Changing a minibinder against a lincosamide nucleotidyltransferase

The target is lincosamide nucleotidyltransferase A/C/D/E from Actinomycetes.

Target sequence: MEGSEVARIAAWLAARGVVYQCNGGWAVDALVGRQTRPHGDLDVFLDAAAVADAVAWLEQDGYGVAEDWLPVRVELRAEGRAVDPHPMRLEPNGDGVQALLDGGSIVHPVASRTIGRVAGFPVVVADAARLIALRAGYELRAVDRHDLALLRSLEAAPTTT

Starting binder sequence: IEVTYRNGFYMQLKIEYELDGKKVIAKAQVRDLGGTLIITVTIKDSASLSEEKRKEHEERVKKKLYDDGYAREEDTKFTFLFQ

Modelled complex:
């Protein structure tokens, strides 16, 4: 999946004022400000009210629904690219509440949203601390260890000038 | 069993098994809440199944989950959704 495709999707969301954040491997590289490894998909968490329109738009561009895990997420695939929309219900304070299959939920705090860059374009992402937290509690792959090393370096470094 | 997604809060699994000569793929969400595993299983195209057939599906899915180490008898609560 190319960084230009990530930027194209982010631009579509931004043009419509859709509240969203990315939490996956592309979000890590967006915080770094460059692509550090190949990414096969884009994990995007967005206003539940916008999910149907986003899915329809992606389907018009050759994506098809490969996996339906709603209300948690839906997986769309096209050749060489994939997008995983995760619906979240927006609270008045801006927090996103993601419903789970068991009736539980996960809160995606607005306070943890920041802006990274992919292919020179601004992309709304979870901050480094949140991305580290999302990678806890399970056996890590090599790509997860790669991403965690970058995230920990970002937390240890002075803020960018 | 295939892990299709995971993060620090939950894991999503695809569970393939055979019943009545048909291949079935069940979808499971696994959460660990304070040492209790909450496993919610969705089986599609199954809303018309009898109670007896539903139990057969449940036992096949549970067996796979226990055998592969995703479930523990004392610490696991199951919910099945037949859709």
């Amino acid at each position: 999946m190319e960084g230009s495709e990530v930027a194209r999707i982010a631009a579509w969301l931004a043009a419509r004022g859709v509240v969203y954040q990315c939490n996956g491997g592309w979000a890590v590289d967006a915080l770094v400000g460059r692509q550090t490894r190949p990414h096969g998909d884009l994990d995007v968490f967005l206003d539940a009210a916008a999910v149907a329109d986003a899915v329809a738009w992606l389907e018009q561009d050759g994506y098809g629904v490969a996996e339906d895990w709603l209300p948690v997420r839906v997986e769309l695939r096209a050749e060489g690219r994939a997008v995983d929309p995760h619906p979240m219900r927006l609270e008045p304070n801006g927090d996103g509440v993601q419903a789970l299959l068991d009736g539980g939920s996960i809160v995606h705090p607005v306070a943890s949203r920041t802006i990274g860059r992919v292919a020179g374009f601004p992309v709304v992402v979870a901050d480094a601390a949140r991305l580290i937290a999302l990678r806890a509690g399970y056996e890590l792959r090599a790509v997860d260890r790669h991403d965690l090393a970058l995230l920990r370096s970002l937390e240890a470094a002075p803020t960018t000038t | 069993i295939e892990v299709t997604y995971r993060n620090g809060f939950y894991m999503q699994l695809k569970i393939e098994y055979e019943l009545d000569g048909k291949k079935v793929i069940a979808k499971a969400q696994v959460r660990d809440l304070g040492g209790t595993l909450i496993i919610t299983v969705t089986i599609k195209d199954s809303a018309s199944l009898s109670e007896e057939k539903r139990k057969e599906h449940e036992e096949r899915v549970k067996k796979k989950l226990y055998d592969d180490g995703y479930a523990r008898e004392e610490d696991t609560k199951f919910t099945f959704l037949f859709q």

Nothing here is measured in a lab: the structures and the effect of every change are computed predictions.

1. What does p.Arg31Tyr do in the binder's third strand? Result: predicted binding is reduced. Arginine lies against the target's Leu100 and Asp102 and forms a salt bridge with the aspartate. Tyrosine touches both, but offers only a neutral hydrogen bond in place of the charge pair, which is the likely cost. Two contacts with the target's Glu67 and Asp68 also go. The starting design remains the baseline.

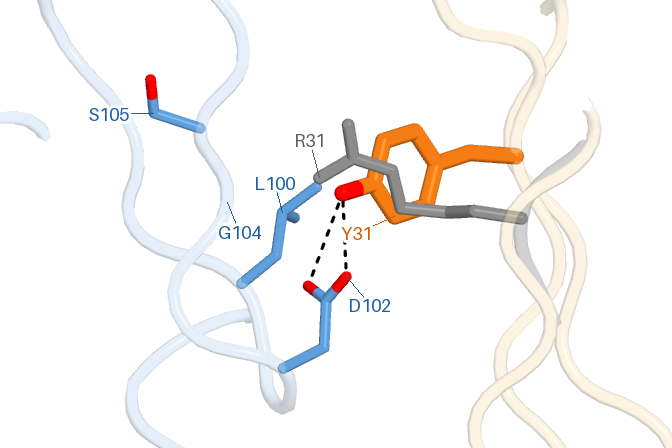
The p.Arg31Tyr change near target Leu100 and Asp102, with the old side chain in gray, the new one in orange and target residues in blue. Here and below, any dashes link polar atoms that lie close in one sampled model; some don't hold up in repeat predictions, and the text doesn't count them.

2. How does p.Arg6Pro + p.Lys27Phe + p.Ala28Phe fare, across the first and third strands? Result: it ranks far worse and is dropped. In the baseline, Arg6 rests on target Tyr138, Lys27 pairs with target Glu67, and Ala28 only grazes target Trp69. The new design cannot be placed reliably, so its contacts are unknown. Proline tends to disrupt strands and phenylalanine cannot form a salt bridge, but no one change can be blamed.

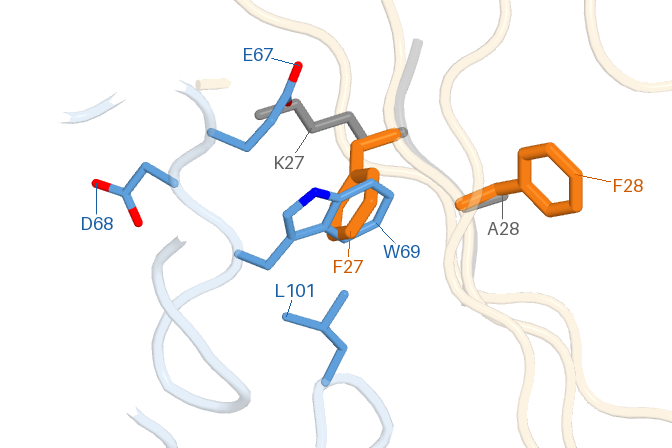
The p.Lys27Phe + p.Ala28Phe changes, laid onto the baseline's pose, near target Glu67, Asp68 and Trp69.

3. What about p.Gly8Ala, in the loop between the first two strands? Result: the change is predicted to be beneficial. Glycine makes a backbone-to-backbone hydrogen bond with Leu134, in a target helix. Alanine keeps that bond and sets its methyl group against the leucine, plausibly adding hydrophobic contact with little extra bulk. Binder Lys14 also gains contact with target Trp69. This design becomes the baseline.

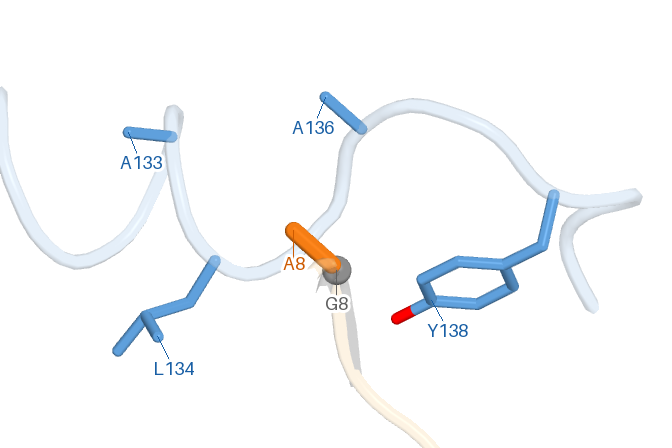
The p.Gly8Ala change beside target Ala133, Leu134 and Ala136.

4. What happens with p.Gln12Leu in the second strand? Result: predicted binding is improved, and Leu12 is carried forward. Glutamine touches the target's Trp69 and hydrogen-bonds to its Arg73. Leucine gives up the bond but nestles against Trp69, Val72 and Arg73, suggesting that this patch rewards a nonpolar side chain more than a polar one. Nearby, binder Tyr10 gains a hydrogen bond to target Gln98.

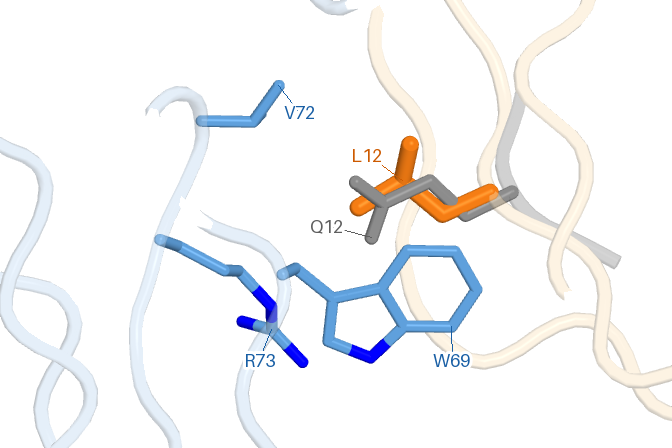
The p.Gln12Leu change with target Trp69, Val72 and Arg73.

5. How does the binder's first loop respond to p.Phe9Glu? Result: the design ranks worse, so Phe9 stays. The phenylalanine ring contacts the target's Ile106, Arg130 and Leu134, whereas glutamate reaches only Ile106. An acid near an arginine might look attractive, but no salt bridge appears. The site seems to favor a broad hydrophobic surface.

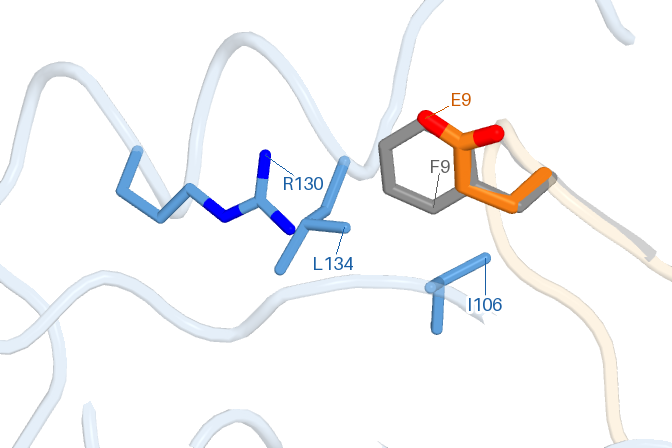
The p.Phe9Glu change among target Ile106, Arg130 and Leu134.

6. What is the effect of p.Thr4Ile in the first strand? Result: it is predicted to be neutral, and the baseline stands. Both of these branched side chains lean on target Trp69. Position 4 loses its backbone hydrogen bond to target Arg73, and binder Lys14 loses contact with Trp69. Either those contacts matter little or the more hydrophobic side chain offsets their loss.

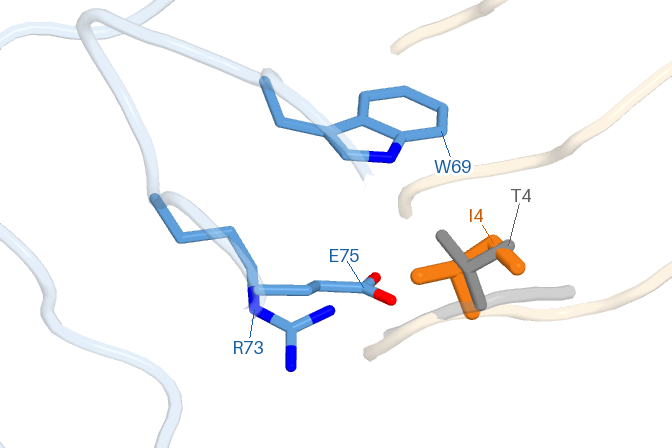
The p.Thr4Ile change near target Trp69, Arg73 and Glu75.

7. Where does p.Lys27Tyr, in the third strand, leave the design? Result: predicted binding is sharply reduced, and the change is discarded. Lysine forms a salt bridge with target Glu67, hydrogen-bonds to the backbone of Asp68 and lies along Trp69. Tyrosine touches Glu67 and Trp69 but bonds to target Arg73 instead. The binder shifts, and its Ala8 loses both contacts with target Leu134. The large ring may be accommodated only at the expense of that distant anchor.

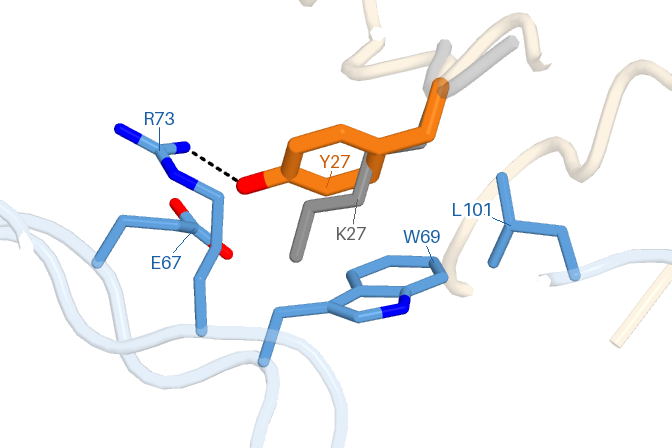
The p.Lys27Tyr change, with the old binder laid onto the new pose, near target Glu67, Trp69 and Arg73.

8. What does a negative charge do in the first strand, with p.Thr4Glu? Result: predicted binding is unchanged. Glutamate still touches target Trp69, loses the backbone bond to Arg73, and sits close to the target's acidic Glu67 and Glu75. Like charges should repel, yet no penalty shows, perhaps because water screens them. The baseline keeps Thr4.

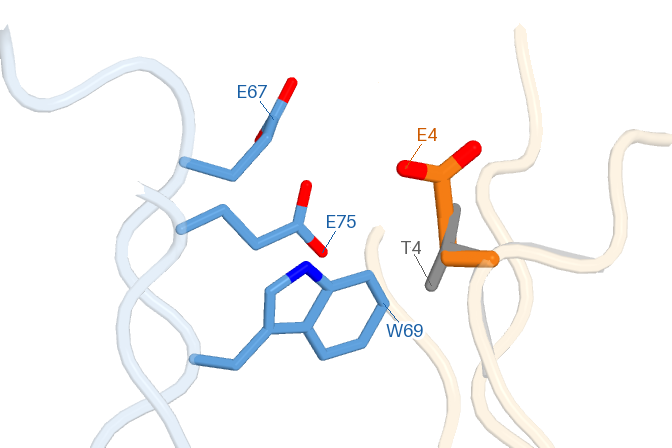
The p.Thr4Glu change near target Glu67, Trp69 and Glu75.

9. How does p.Gln29Arg play out in the third strand? Result: the change is predicted to be strongly deleterious and is not kept. Glutamine rests on target Leu101 and hydrogen-bonds both to its backbone and to Asp102. Arginine still touches Leu101 but makes no pair with the aspartate, bonding instead to the backbone of target Trp69 and Leu70. The longer side chain apparently overshoots a site that suits an amide.

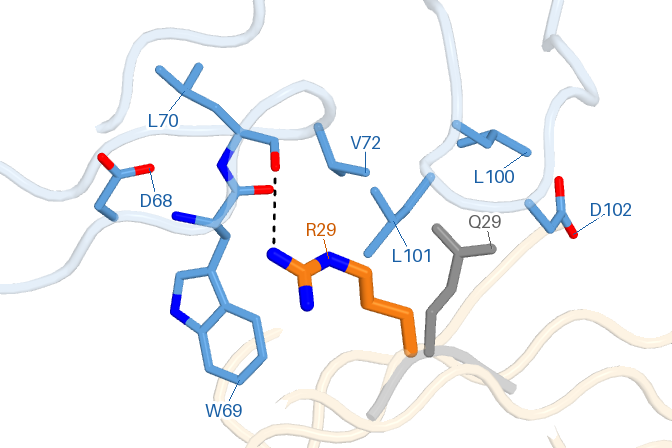
The p.Gln29Arg change between target Trp69, Leu70, Leu101 and Asp102.

10. What comes of p.Tyr5Asp + p.Tyr10Ser + p.Lys27Phe, one change in each of the first three strands? Result: the design ranks far worse, leaving the baseline in place. Asp5 gains a salt bridge with target Arg73 but loses tyrosine's contact with His86. Ser10 holds no lasting contact, where tyrosine touched the target's Val72, Leu100 and Ile106 and bonded to Gln98. Phe27 keeps only target Trp69. The losses presumably outweigh one new charge pair, though their shares cannot be separated.

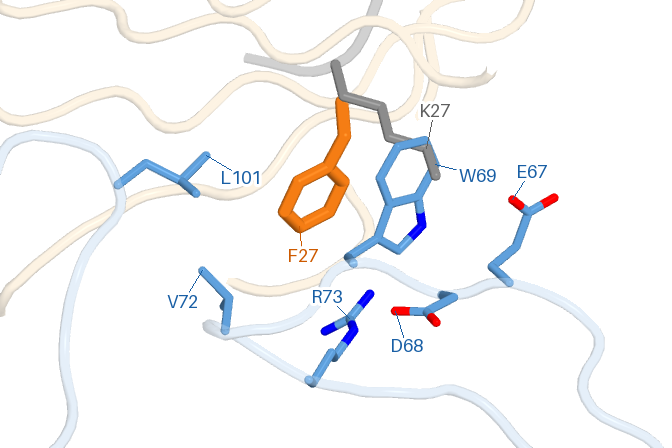
The p.Lys27Phe change near target Glu67, Asp68 and Trp69.

11. And what of p.Thr4Ala + p.Leu13Ala + p.Leu81Lys, in the first, second and fifth strands? Result: predicted binding is improved, and all three changes enter the baseline. Ala4 retains threonine's contact with target Trp69 and its backbone bond to Arg73. Position 13 only brushes Trp69, before and after. Leu81 hardly reaches target Leu101, whereas Lys81 hydrogen-bonds to its backbone. That bond is a plausible contributor, but the three changes share the credit.

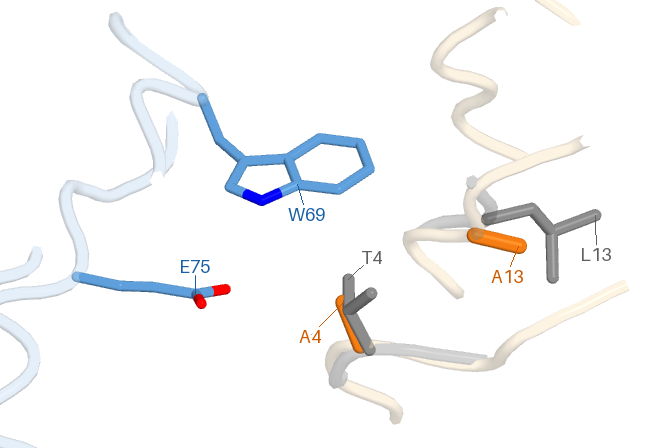
The p.Thr4Ala + p.Leu13Ala changes near target Trp69 and Glu75.

12. How do the first and third strands take p.Arg6Trp + p.Lys27Leu + p.Arg31Asn? Result: the combination is predicted to be strongly deleterious and is set aside. Trp6 extends arginine's contact with target Tyr138 to Arg135 and Leu140. However, Leu27 loses the bonds to target Glu67 and Asp68, while Asn31 leaves target Leu100 and trades the Asp102 salt bridge for a hydrogen bond. Binder Phe9 and Tyr10 each lose a contact too. These losses seem to outweigh the gains, including a new salt bridge from binder Lys14 to target Glu75.

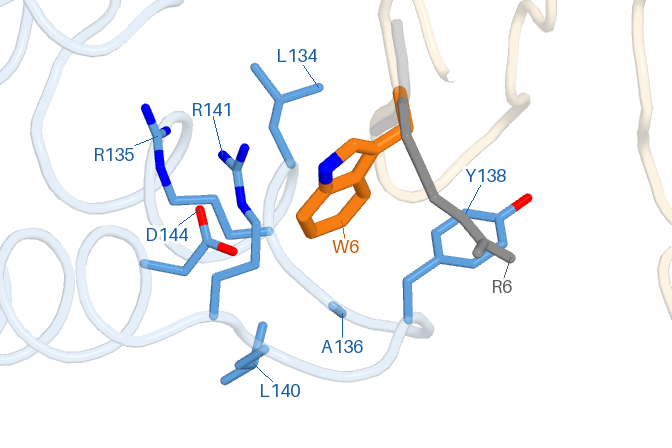
The p.Arg6Trp change near target Arg135, Tyr138 and Leu140.

13. Does p.Ile38Leu make a difference in the fourth strand? Result: the design ranks about the same, and Ile38 stays. Isoleucine sits against target Asp102, while leucine, branched one carbon farther out, scarcely reaches it. A contact between a hydrocarbon and an acidic residue probably contributes little in the first place.

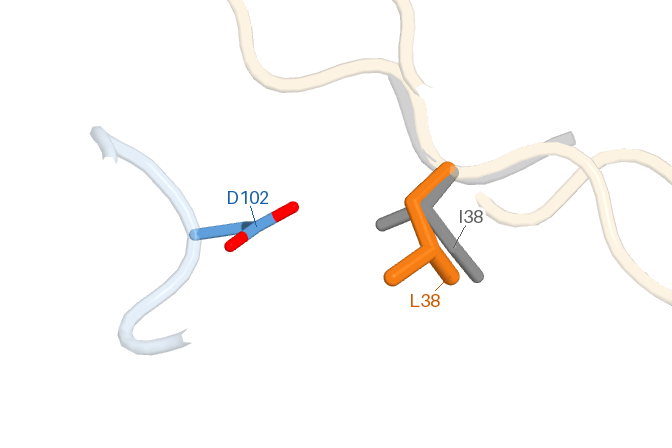
The p.Ile38Leu change beside target Asp102.

14. What follows from p.Lys14Phe in the second strand? Result: predicted binding is greatly reduced, so the baseline keeps its lysine. Lys14 lies against the target's Glu67 and Trp69 and forms a salt bridge with the glutamate. With phenylalanine, no dependable binding arrangement emerges and there are no new contacts to read. The lost charge pair is a likely cause, although the ring's bulk could also matter.

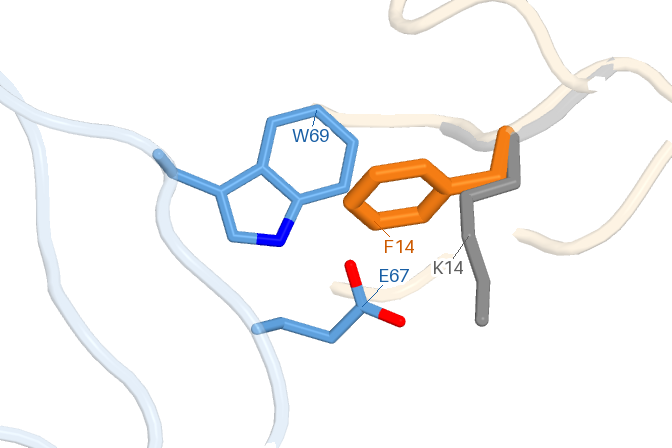
The p.Lys14Phe change, laid onto the baseline's pose, near target Glu67 and Trp69.

15. How does p.Lys27His compare in the third strand? Result: the change is predicted to be neutral and is not adopted. Histidine stays on target Trp69 and replaces the Glu67 salt bridge with a hydrogen bond. It loses the bond to the backbone of target Asp68, but binder Lys44 picks that up. Set beside the tyrosine design, this suggests that position 27 needs a polar link to Glu67 more than a full positive charge.

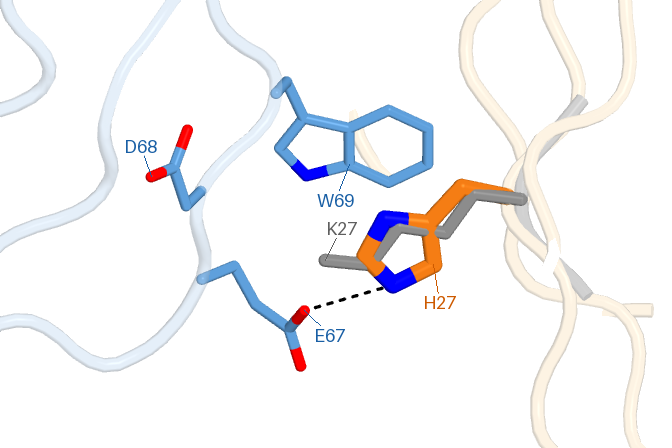
The p.Lys27His change with target Glu67, Asp68 and Trp69.

16. What does p.Ala4Gln bring to the first strand? Result: predicted binding is unchanged, and Ala4 remains. Glutamine keeps the contact with target Trp69 but not the backbone bond to Arg73. Isoleucine and glutamate behave the same way here, so that bond looks dispensable and the position appears to accept quite different side chains.

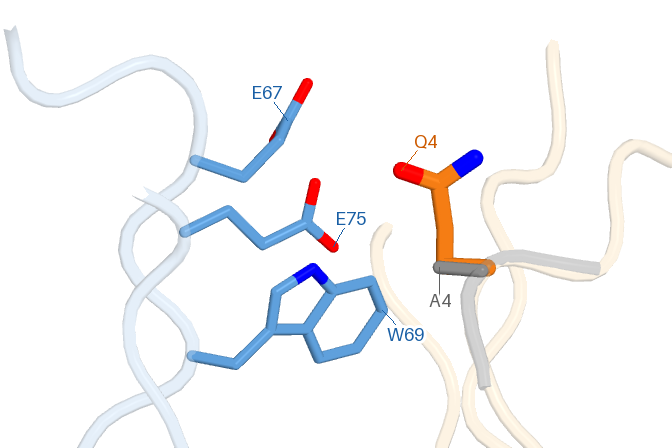
The p.Ala4Gln change near target Glu67, Trp69 and Glu75.

17. How does the third strand respond to p.Gln29Lys? Result: the design ranks far worse and is rejected. Lysine touches the target's Trp69 and Leu101 but makes neither of glutamine's hydrogen bonds, to the Leu101 backbone and to Asp102. Binder Lys81 also loses its bond to that backbone. As with arginine, a long, positive side chain seems a poor substitute for the amide, even with an aspartate nearby.

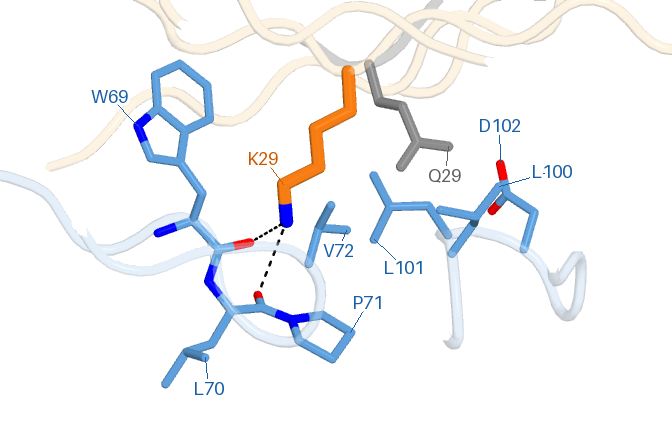
The p.Gln29Lys change near target Trp69, Leu101 and Asp102.

18. What does p.Arg31Met do on the same strand? Result: predicted binding is reduced, and Arg31 is retained. Methionine preserves the contact with target Leu100 but cannot form the salt bridge with Asp102. Tyrosine at this position also keeps Leu100, loses the charge pair and ranks worse, so the charge is probably what sets arginine apart.

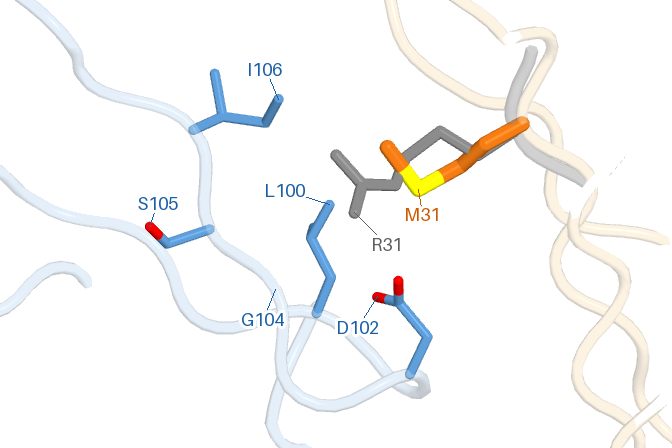
The p.Arg31Met change near target Leu100 and Asp102.

The best design overall is design 11, which carries p.Thr4Ala + p.Gly8Ala + p.Gln12Leu + p.Leu13Ala + p.Leu81Lys. It ranks far better than the starting binder, and its interface is predicted with confidence.

Final binder sequence: IEVAYRNAFYMLAKIEYELDGKKVIAKAQVRDLGGTLIITVTIKDSASLSEEKRKEHEERVKKKLYDDGYAREEDTKFTFKFQ

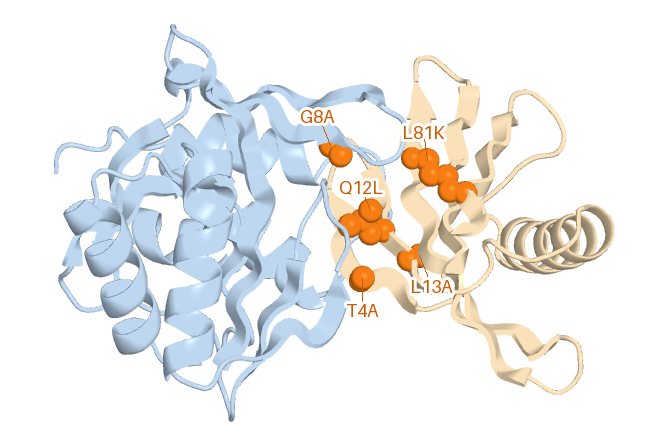
The whole final complex, with the target in pale blue, the binder in pale orange and the side chains that differ from the start as orange spheres.

So what does this target want from a binder? The predictions favor a hydrophobic center: Ala8 against target Leu134, Phe9 across target Ile106, Arg130 and Leu134, and Leu12 on target Trp69, Val72 and Arg73. Binder Tyr5 and Tyr10 add aromatic contacts, though neither is tested alone.

Around that center, the predictions favor specific polar partners. Target Glu67 is best met by Lys14 and by lysine or histidine at binder position 27. The target's Leu101 and Asp102 loop suits an amide at position 29 and a positive charge at position 31. Lys81 also bonds to that loop, but its own contribution is uncertain. Binder position 4 is permissive, and position 38 accepts isoleucine or leucine.

The predictions argue against an acid at binder position 9, phenylalanine at 14, tyrosine at 27, arginine or lysine at 29, and uncharged replacements at 31. An opposite charge nearby is not enough to justify a change, since the side chain also has to fit and reach its partner.